The target was a CsgD-family DNA-binding transcriptional regulator from Aureimonas jatrophae, or possibly one domain of it.

Target sequence: MQESQRRSEVELPTVEDMRTAWGMTPAESRLAVLMLKPMSLQDASRHLGISIETARTHLKALFAKTQTNRQAELVIRLLATARQ

Starting nanobody, numbered sequentially along the chain: QVQLVETGGGLVQAGGSLRLSCAASGRTPSNLNFAWFRQAPGTEREFVALILYSGSTLYADSVKGRFVISRDNDKNMAYLQMNSLKSEDTAIYYCGANKDIAGLYAFLRGQADYWGQGTQVTVSS

A model of the two together, with the target as the first chain:
Amino acid sequence: MQESQRRSEVELPTVEDMRTAWGMTPAESRLAVLMLKPMSLQDASRHLGISIETARTHLKALFAKTQTNRQAELVIRLLATARQ
Amino acid sequence: QVQLVETGGGLVQAGGSLRLSCAASGRTPSNLNFAWFRQAPGTEREFVALILYSGSTLYADSVKGRFVISRDNDKNMAYLQMNSLKSEDTAIYYCGANKDIAGLYAFLRGQADYWGQGTQVTVSS
Repeated sequence: MQESQRRSEVELPTVEDMRTAWGMTPAESRLAVLMLKPMSLQDASRHLGISIETARTHLKALFAKTQTNRQAELVIRLLATARQ
Repeated sequence: QVQLVETGGGLVQAGGSLRLSCAASGRTPSNLNFAWFRQAPGTEREFVALILYSGSTLYADSVKGRFVISRDNDKNMAYLQMNSLKSEDTAIYYCGANKDIAGLYAFLRGQADYWGQGTQVTVSS
């Protein structure tokens, strides 16, 4: 049985698409995936089992690699990653 | 309070083009973000494209390469250039607007702080 249909679709790039496009490390890519959700950095750090300080280091690296300096811009850039 | 008004809808043949405009008026915030949504009869409203105040854009896969969103920050306007139109693009197109990053996630869930009344786009074959 099907509920009423929802069509709020932005198709997500895979982790591998993002890693390849931006040269992320595995640790950085795990954080990047969580940043595609409305999750605080502190909640993301708990989810990953890392310190908040380590998460900030990863986020700074993601900003550098994507040439962004705000979370909204980072999220947009990641969501726009070409799927290959 | 912000008012959004869409213009530019109409009837067009498949393969044709239309340009939609969204004008924001009233007590507009300086950093307004815009998104376009559409809804065909019997379906849920779907995300089409967004543009942040910074100019950064995101498109639904169904329109990528055919539609171009743009903005004029001085006029508090957003535009949607729709090219290579298909019958599947027939819908009421709505402009939505938000101020901040919470609004970005809201756009992706089909939600906005402010909505226009919509403009009909009909693509005939």

All structures and binding outcomes here were predicted by a computer model of the interface, and none was measured.

## Mutant 1: Y105D

The CDR3 swap Y105D was predicted to impair binding severely. The binder's Tyr105 had rested against target Leu36, Lys37, Pro38 and Val75 and hydrogen-bonded to the backbone of Met35 and Lys37. With aspartate, the model could not place the nanobody reliably. A short, charged side chain probably covered little of this largely nonpolar patch and was costly to strip of water.

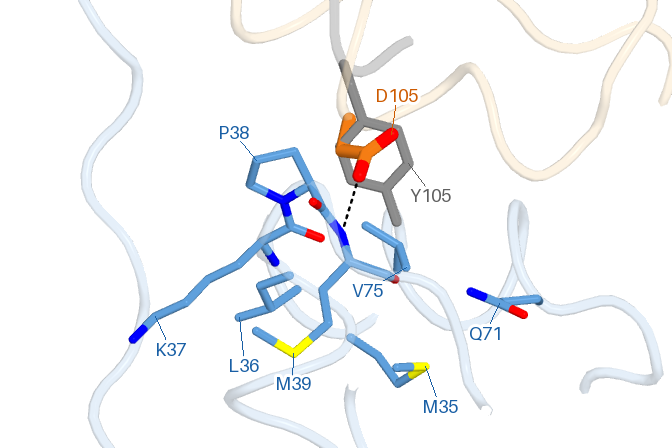
Y105D, with the old side chain in gray, the new one in orange, and target Met35, Leu36, Lys37, Pro38, Met39, Gln71 and Val75 in blue. The close-ups each come from a single predicted structure, whose polar contacts are dashed; a bond that most other predictions lack is treated as absent in the text.

## Mutant 2: Y105Q

With Y105Q, the nanobody was expected to be a weaker binder than the incumbent, still the starting design. No dependable arrangement emerged to replace the tyrosine's contacts. Glutamine is neutral and can form hydrogen bonds, so the loss suggested that the surface around target Leu36 and Val75 also needed nonpolar bulk.

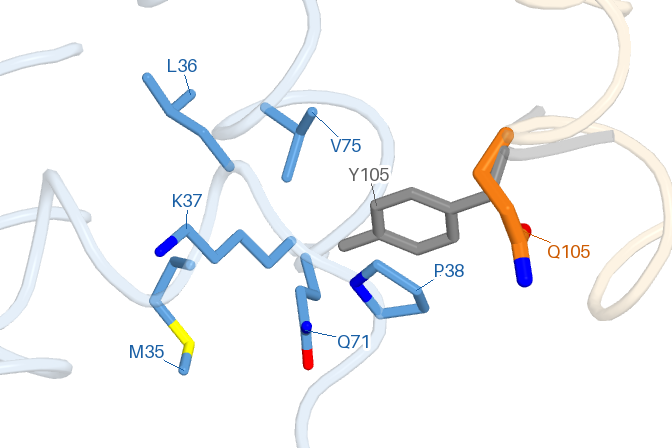
Y105Q laid onto the incumbent's pose, beside target Met35, Leu36, Lys37, Pro38, Gln71 and Val75.

## Mutant 3: L52R and L104I

Pairing L52R in CDR2 with L104I in CDR3 made binding far less likely, by the model. Both leucines had lain against Ala72 and Ile76 on a target helix, with Leu104 also reaching Val75. The mutant's placement was uncertain. Arginine may have brought charge onto a hydrophobic surface, or isoleucine's branching may have fitted poorly, but the two effects could not be separated.

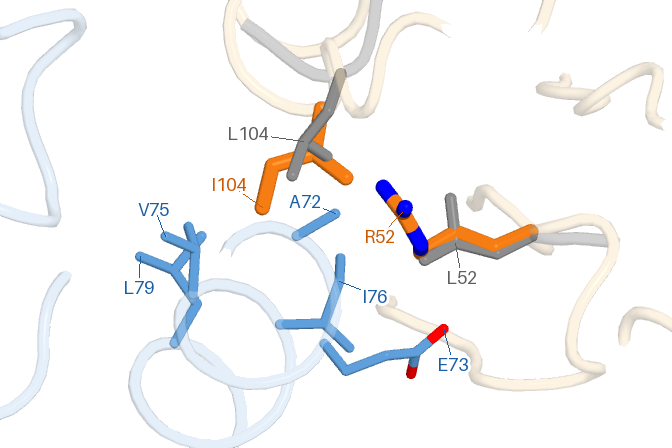
L52R and L104I overlaid on the incumbent's pose, with target Ala72, Glu73, Val75, Ile76 and Leu79.

## Mutant 4: L58W

The modelled interface deteriorated sharply with L58W. In CDR2, Leu58 had nestled among target Val10, Ile76, Leu79 and Ala80, whereas the tryptophan mutant had no convincing bound position. Since tryptophan is also hydrophobic, the likely problem was the size and shape of its rigid double ring.

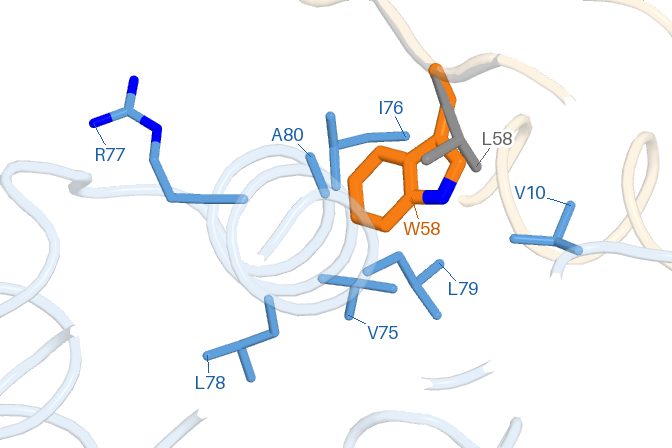
L58W superimposed on the incumbent's pose, near target Val10 and the stretch from Val75 to Ala80.

## Mutant 5: L108M

L108M, in CDR3, was predicted to impair binding. The binder's Leu108 had only grazed target Val10 and Leu79, yet methionine left the model unsure where the nanobody sat. Such light contacts did not explain the loss.

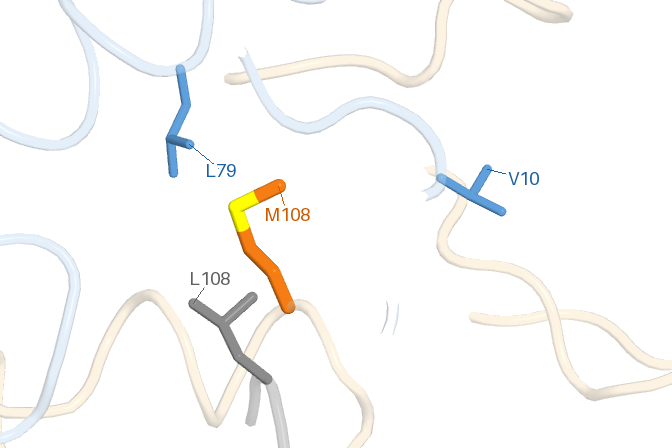
L108M beside target Val10 and Leu79.

## Mutant 6: L50Y, I101M and L108E

A mutant carrying L50Y, I101M and L108E was expected to be a much weaker binder. Leu50 in CDR2 had touched target Ile76, while in CDR3 Ile101 had met target Gln71 and Ala72, and Leu108 had skirted Val10 and Leu79. No reliable complex was obtained. Crowding by tyrosine or a glutamate beside nonpolar residues could have contributed, though no swap could be singled out.

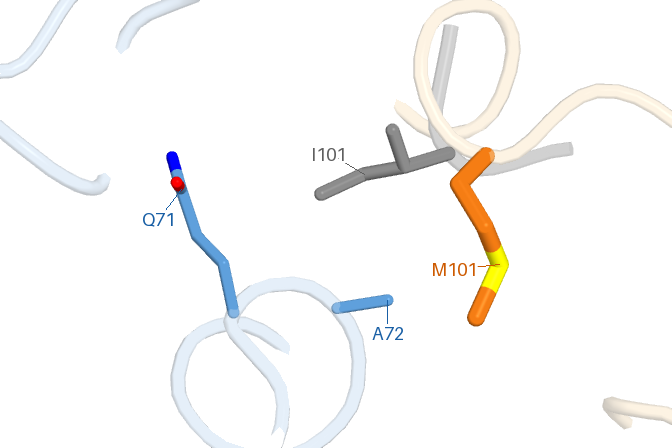
I101M laid onto the incumbent's pose, next to target Gln71 and Ala72.

## Mutant 7: L104H

By the model, L104H left the nanobody far less likely to bind. Its Leu104 had covered target Ala72, Val75 and Ile76, and with histidine it found no well-defined position. Those target side chains offer no hydrogen-bond partners, so a polar ring was probably a poor match.

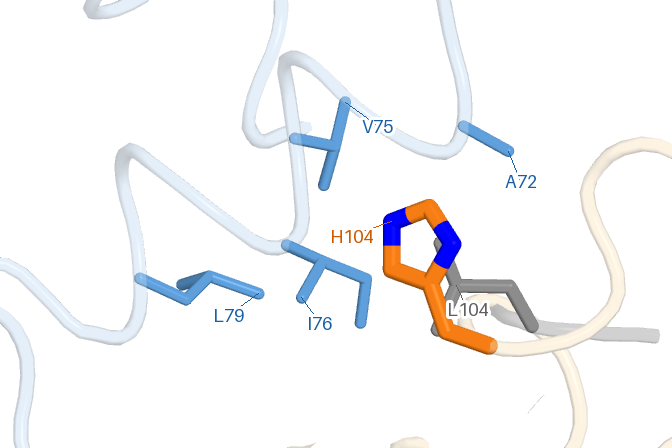
L104H overlaid on the incumbent's pose, facing target Ala72, Val75, Ile76 and Leu79.

## Mutant 8: A106L

The modelled interface improved with A106L, and this mutant became the incumbent. Neither alanine nor leucine at this CDR3 position touched the target consistently, but the binder's Leu108 now settled against target Val10. The benefit may therefore have been indirect, arising from how the loop was held.

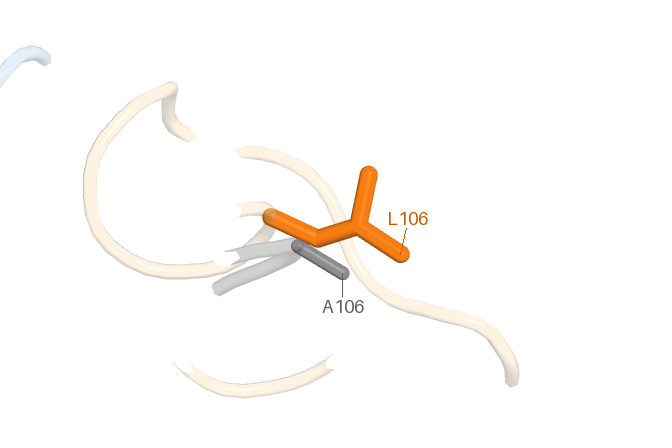
A106L, with no target residue near enough to be drawn.

## Mutant 9: S54K, Y105S and R109A

Together, S54K, Y105S and R109A were predicted to impair binding greatly. Ser54 in CDR2 had hydrogen-bonded to target Glu73. In CDR3, Tyr105 had held its original contacts plus a hydrogen bond to target Gln71, and Arg109 had brushed Ser8, Glu9 and Pro38. The mutant could not be positioned with confidence. Lost bulk at 105 would fit the earlier results, although the other swaps may also have mattered.

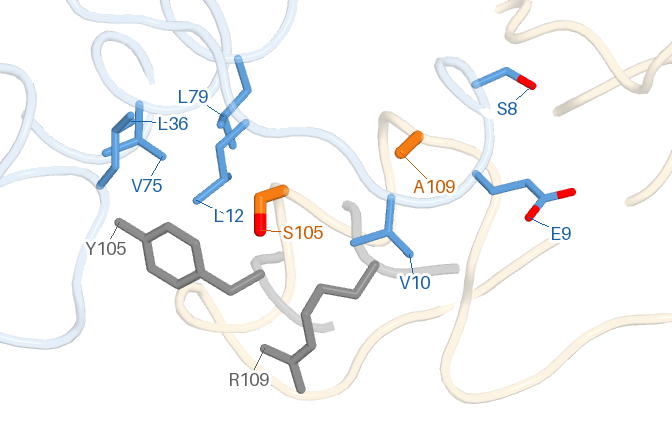
Y105S and R109A, with target Ser8, Glu9, Val10, Leu12, Leu36, Val75 and Leu79.

## Mutant 10: G103N, Y105M and R109H

The CDR3 swaps G103N, Y105M and R109H gave what was expected to be a stronger binder, and all were carried forward. Where Gly103 had made no lasting contact, Asn103 hydrogen-bonded to the backbone of target Lys37 and Met39. Met105 gave up the tyrosine's hydrogen bonds but still lay against target Leu36, Lys37, Pro38 and Val75. His109 leaned on target Pro38, which arginine had only brushed.

The nanobody also shifted. Its framework Ala60 met target Glu9, and its Asp61 bonded to the backbone of Glu9 and Glu11 while losing a salt bridge to Arg83. Binder Leu50 left target Ile76, and binder Leu58 left target Ala80. Asparagine plausibly took over the tyrosine's polar role while methionine kept the nonpolar one, but the gain belonged to the set.

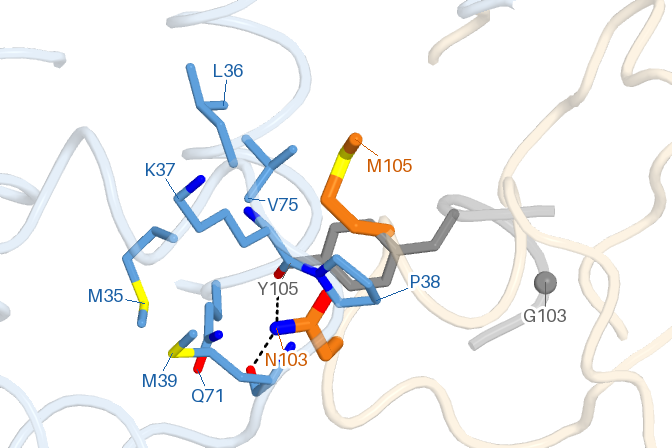
Y105M and G103N, with target Met35 through Met39, Gln71 and Val75.

## Mutant 11: M105Y

Restoring tyrosine with M105Y made the modelled interface deteriorate markedly. Tyr105 kept methionine's contacts with target Leu36, Lys37 and Pro38, but missed Val75 and recovered none of its former hydrogen bonds. On the binder, Asn103 lost its bond to target Met39, Leu104 lost Ala72, and His109 lost Pro38.

Some starting features returned: binder Ile101 met target Ala72, and target Arg83 paired with binder Asp61 while lying near the like-charged Lys64. This single swap showed that the model preferred methionine in the new setting, perhaps because a flexible chain fitted alongside Asn103 more easily than a ring.

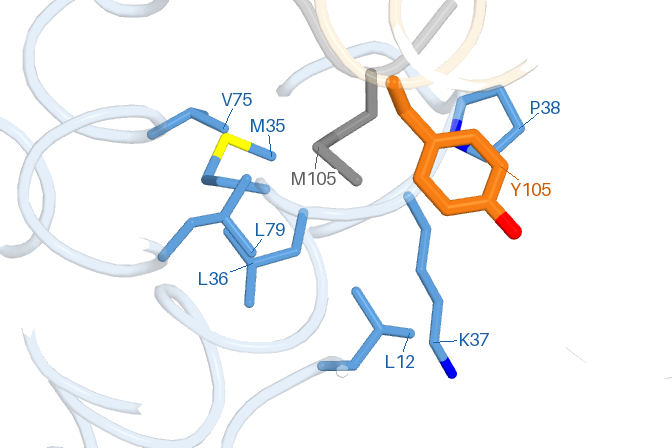
M105Y among target Leu12, Met35, Leu36, Lys37, Pro38, Val75 and Leu79.

## Mutant 12: A102V and L108V

A102V and L108V made the nanobody more likely to bind, by the model, and both entered the incumbent. Binder residue 102 only skimmed target Gln71 before and after, and shortening residue 108 removed a faint contact with target Val10. These contacts did not account for the gain. Valine restricts backbone motion, so a steadier CDR3 was one possibility.

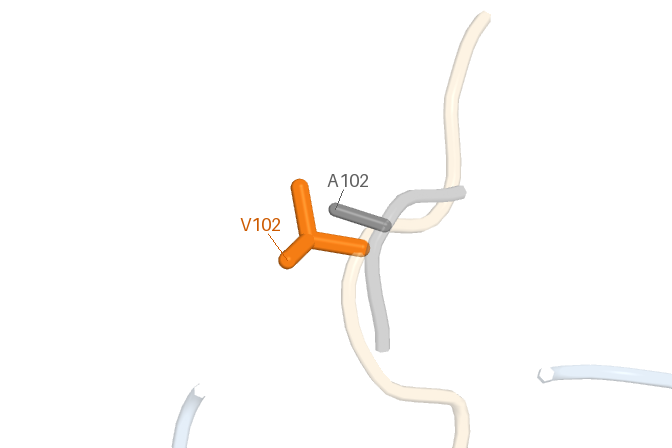
A102V, with no target residue within drawing distance.

## Mutant 13: M105Y

On the updated incumbent, M105Y was predicted to impair binding heavily. Met105 had still touched target Leu36, Lys37, Pro38 and Val75, whereas tyrosine yielded no trustworthy complex. The new valines apparently did nothing to accommodate the ring.

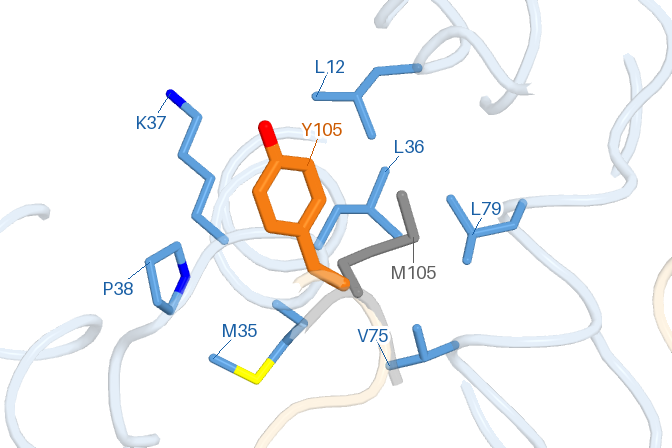
M105Y with target Leu12, Met35 through Pro38, Val75 and Leu79.

## Mutant 14: T57L

Predicted binding was essentially unchanged by the CDR2 swap T57L, which was not kept. Threonine and leucine alike made only glancing contact with target Ile76, and a new contact between binder His109 and target Arg7 brought no clear benefit. Extra hydrophobic surface probably counted for little where so little of it met the target.

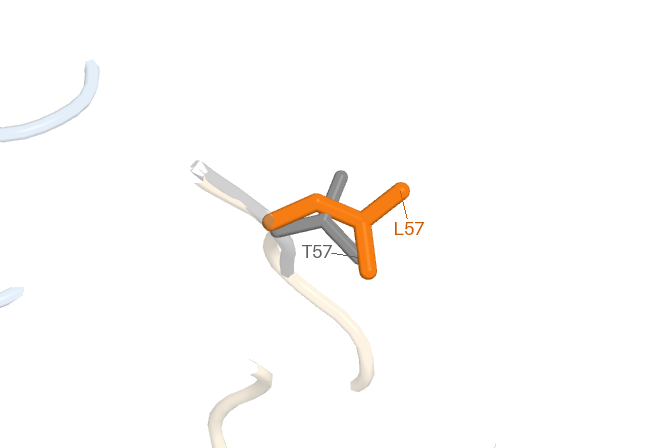
T57L, with no target residue close enough to appear.

## Mutant 15: L106F

L106F was predicted to improve binding and joined the incumbent. By this stage the binder's Leu106 had come to rest on target Pro38. Phenylalanine kept that contact and extended to Met39, although binder Asn103 no longer nestled against that residue. A broad aromatic face suits both proline rings and methionine side chains, which may explain the gain.

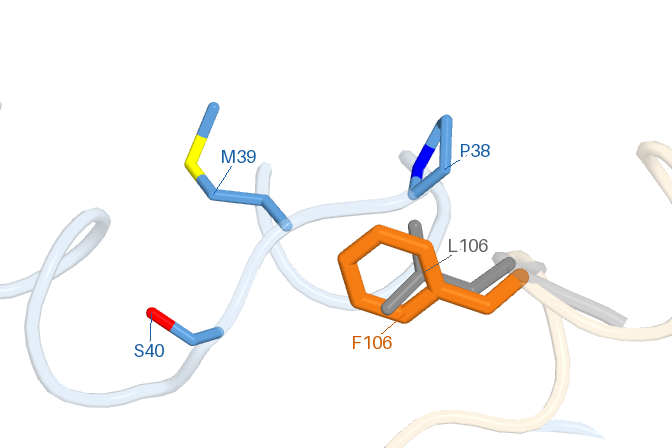
L106F beside target Pro38, Met39 and Ser40.

## Mutant 16: M105Y

With Phe106 in place, the M105Y mutant was expected to be a far weaker binder. Methionine's contacts with target Leu36, Lys37, Pro38 and Val75 gave way to an uncertain placement. A residue that had suited the starting loop seemed no longer to fit once its neighbours had changed.

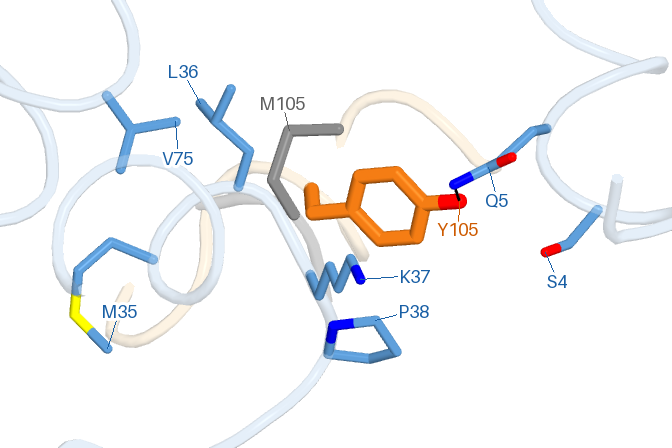
M105Y with target Ser4, Gln5, Met35 through Pro38 and Val75.

## Mutant 17: L104V and F107I

With L104V and F107I, the modelled interface improved, and the pair was retained. The smaller Val104 still covered target Ala72, Val75 and Ile76, while binder residue 107 had no consistent contact in either form. Binder Val102 now pressed against target Gln71 and formed a backbone-to-backbone hydrogen bond with Ala72. Asn103 added a bond to the backbone of target Met35, though Met105 lost target Pro38. Smaller side chains may have let CDR3 sit closer, but neither swap was tested alone.

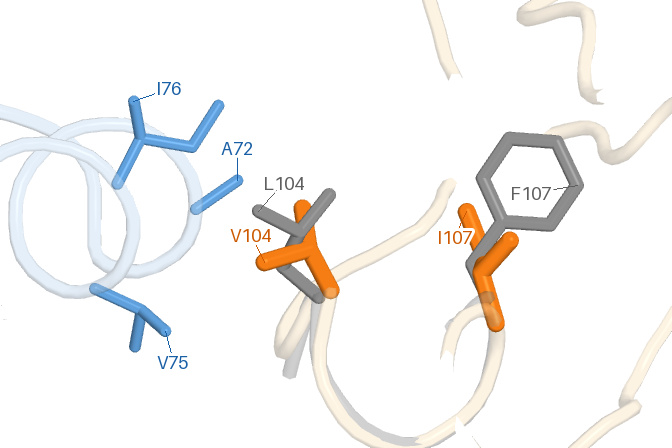
L104V and F107I, with target Ala72, Val75 and Ile76.

## Mutant 18: V104Q

V104Q made binding much less likely, by the model. Valine had fitted against target Ala72, Val75 and Ile76, and with glutamine the nanobody could not be placed securely. As with histidine earlier, a polar side chain appeared ill suited to this hydrophobic helix face.

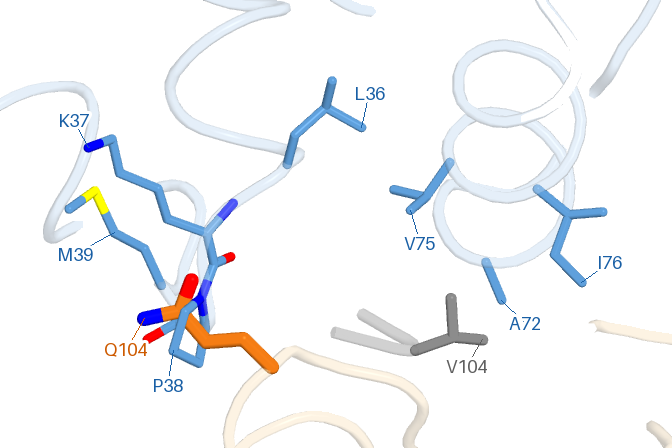
V104Q laid onto the incumbent's pose, with target Leu36 through Met39, Ala72, Val75 and Ile76.

## Mutant 19: N103H and H109M

The modelled interface deteriorated greatly under N103H and H109M. His103 kept the bonds to the backbone of target Met35 and Lys37 but not Met39, while Met109 preserved the contact with target Pro38. Binder Val102 lost its hold on target Gln71 and Ala72, and Val104 parted from target Ile76. New contacts from binder Leu52 to target Ala72 and from Met105 to target Pro38 did not compensate. The bulkier ring at 103 may have displaced the loop, though an effect of H109M could not be excluded.

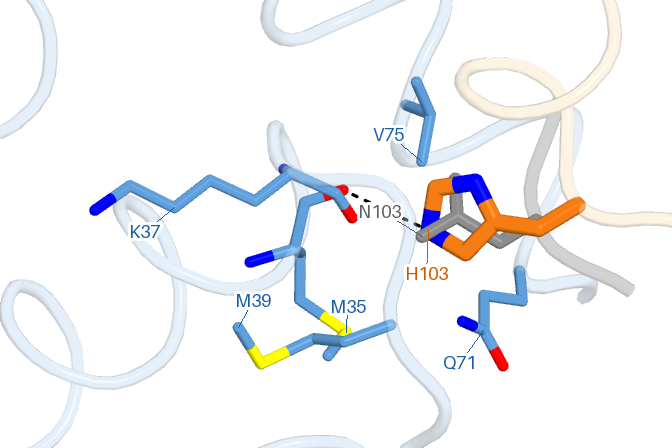
N103H with target Met35, Lys37, Met39, Gln71 and Val75.

## The resulting design

Mutant 17 was the best design overall and was expected to be a much stronger binder than the start. Its differences all lay in CDR3: A102V, G103N, L104V, Y105M, A106F (by way of leucine), F107I, L108V and R109H.

Final sequence: QVQLVETGGGLVQAGGSLRLSCAASGRTPSNLNFAWFRQAPGTEREFVALILYSGSTLYADSVKGRFVISRDNDKNMAYLQMNSLKSEDTAIYYCGANKDIVNVMFIVHGQADYWGQGTQVTVSS

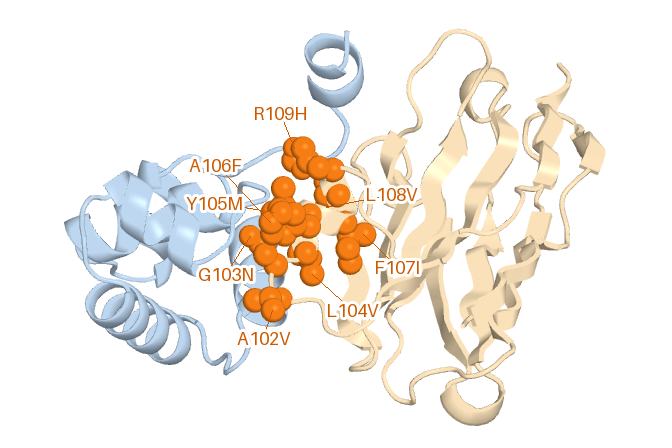
The whole final complex, with the target in pale blue, the binder in pale orange and side chains that differ from the start as orange spheres.

The predictions favored a CDR3 that bridged the target's Gln71 to Ile76 helix face and its Met35 to Met39 segment. That meant an aliphatic residue at 104, asparagine at 103 to bond with the target backbone, a flexible, nonpolar methionine at 105, and an aromatic ring at 106 over target Pro38 and Met39. Val102 and His109 added flanking contacts, though neither was tested alone. Elsewhere on the binder, Phe47, Leu52 and Leu58 covered target Val10, Ile76 and Leu79, respectively, while Ser54 and Ser56 hydrogen-bonded to target Glu73.

The model disfavored polar residues at binder position 104, aspartate or glutamine at 105, tryptophan at 58 and methionine at 108. Once Asn103 and His109 were present, it also disfavored tyrosine at 105, so the side chain it preferred there had to be judged together with its neighbours.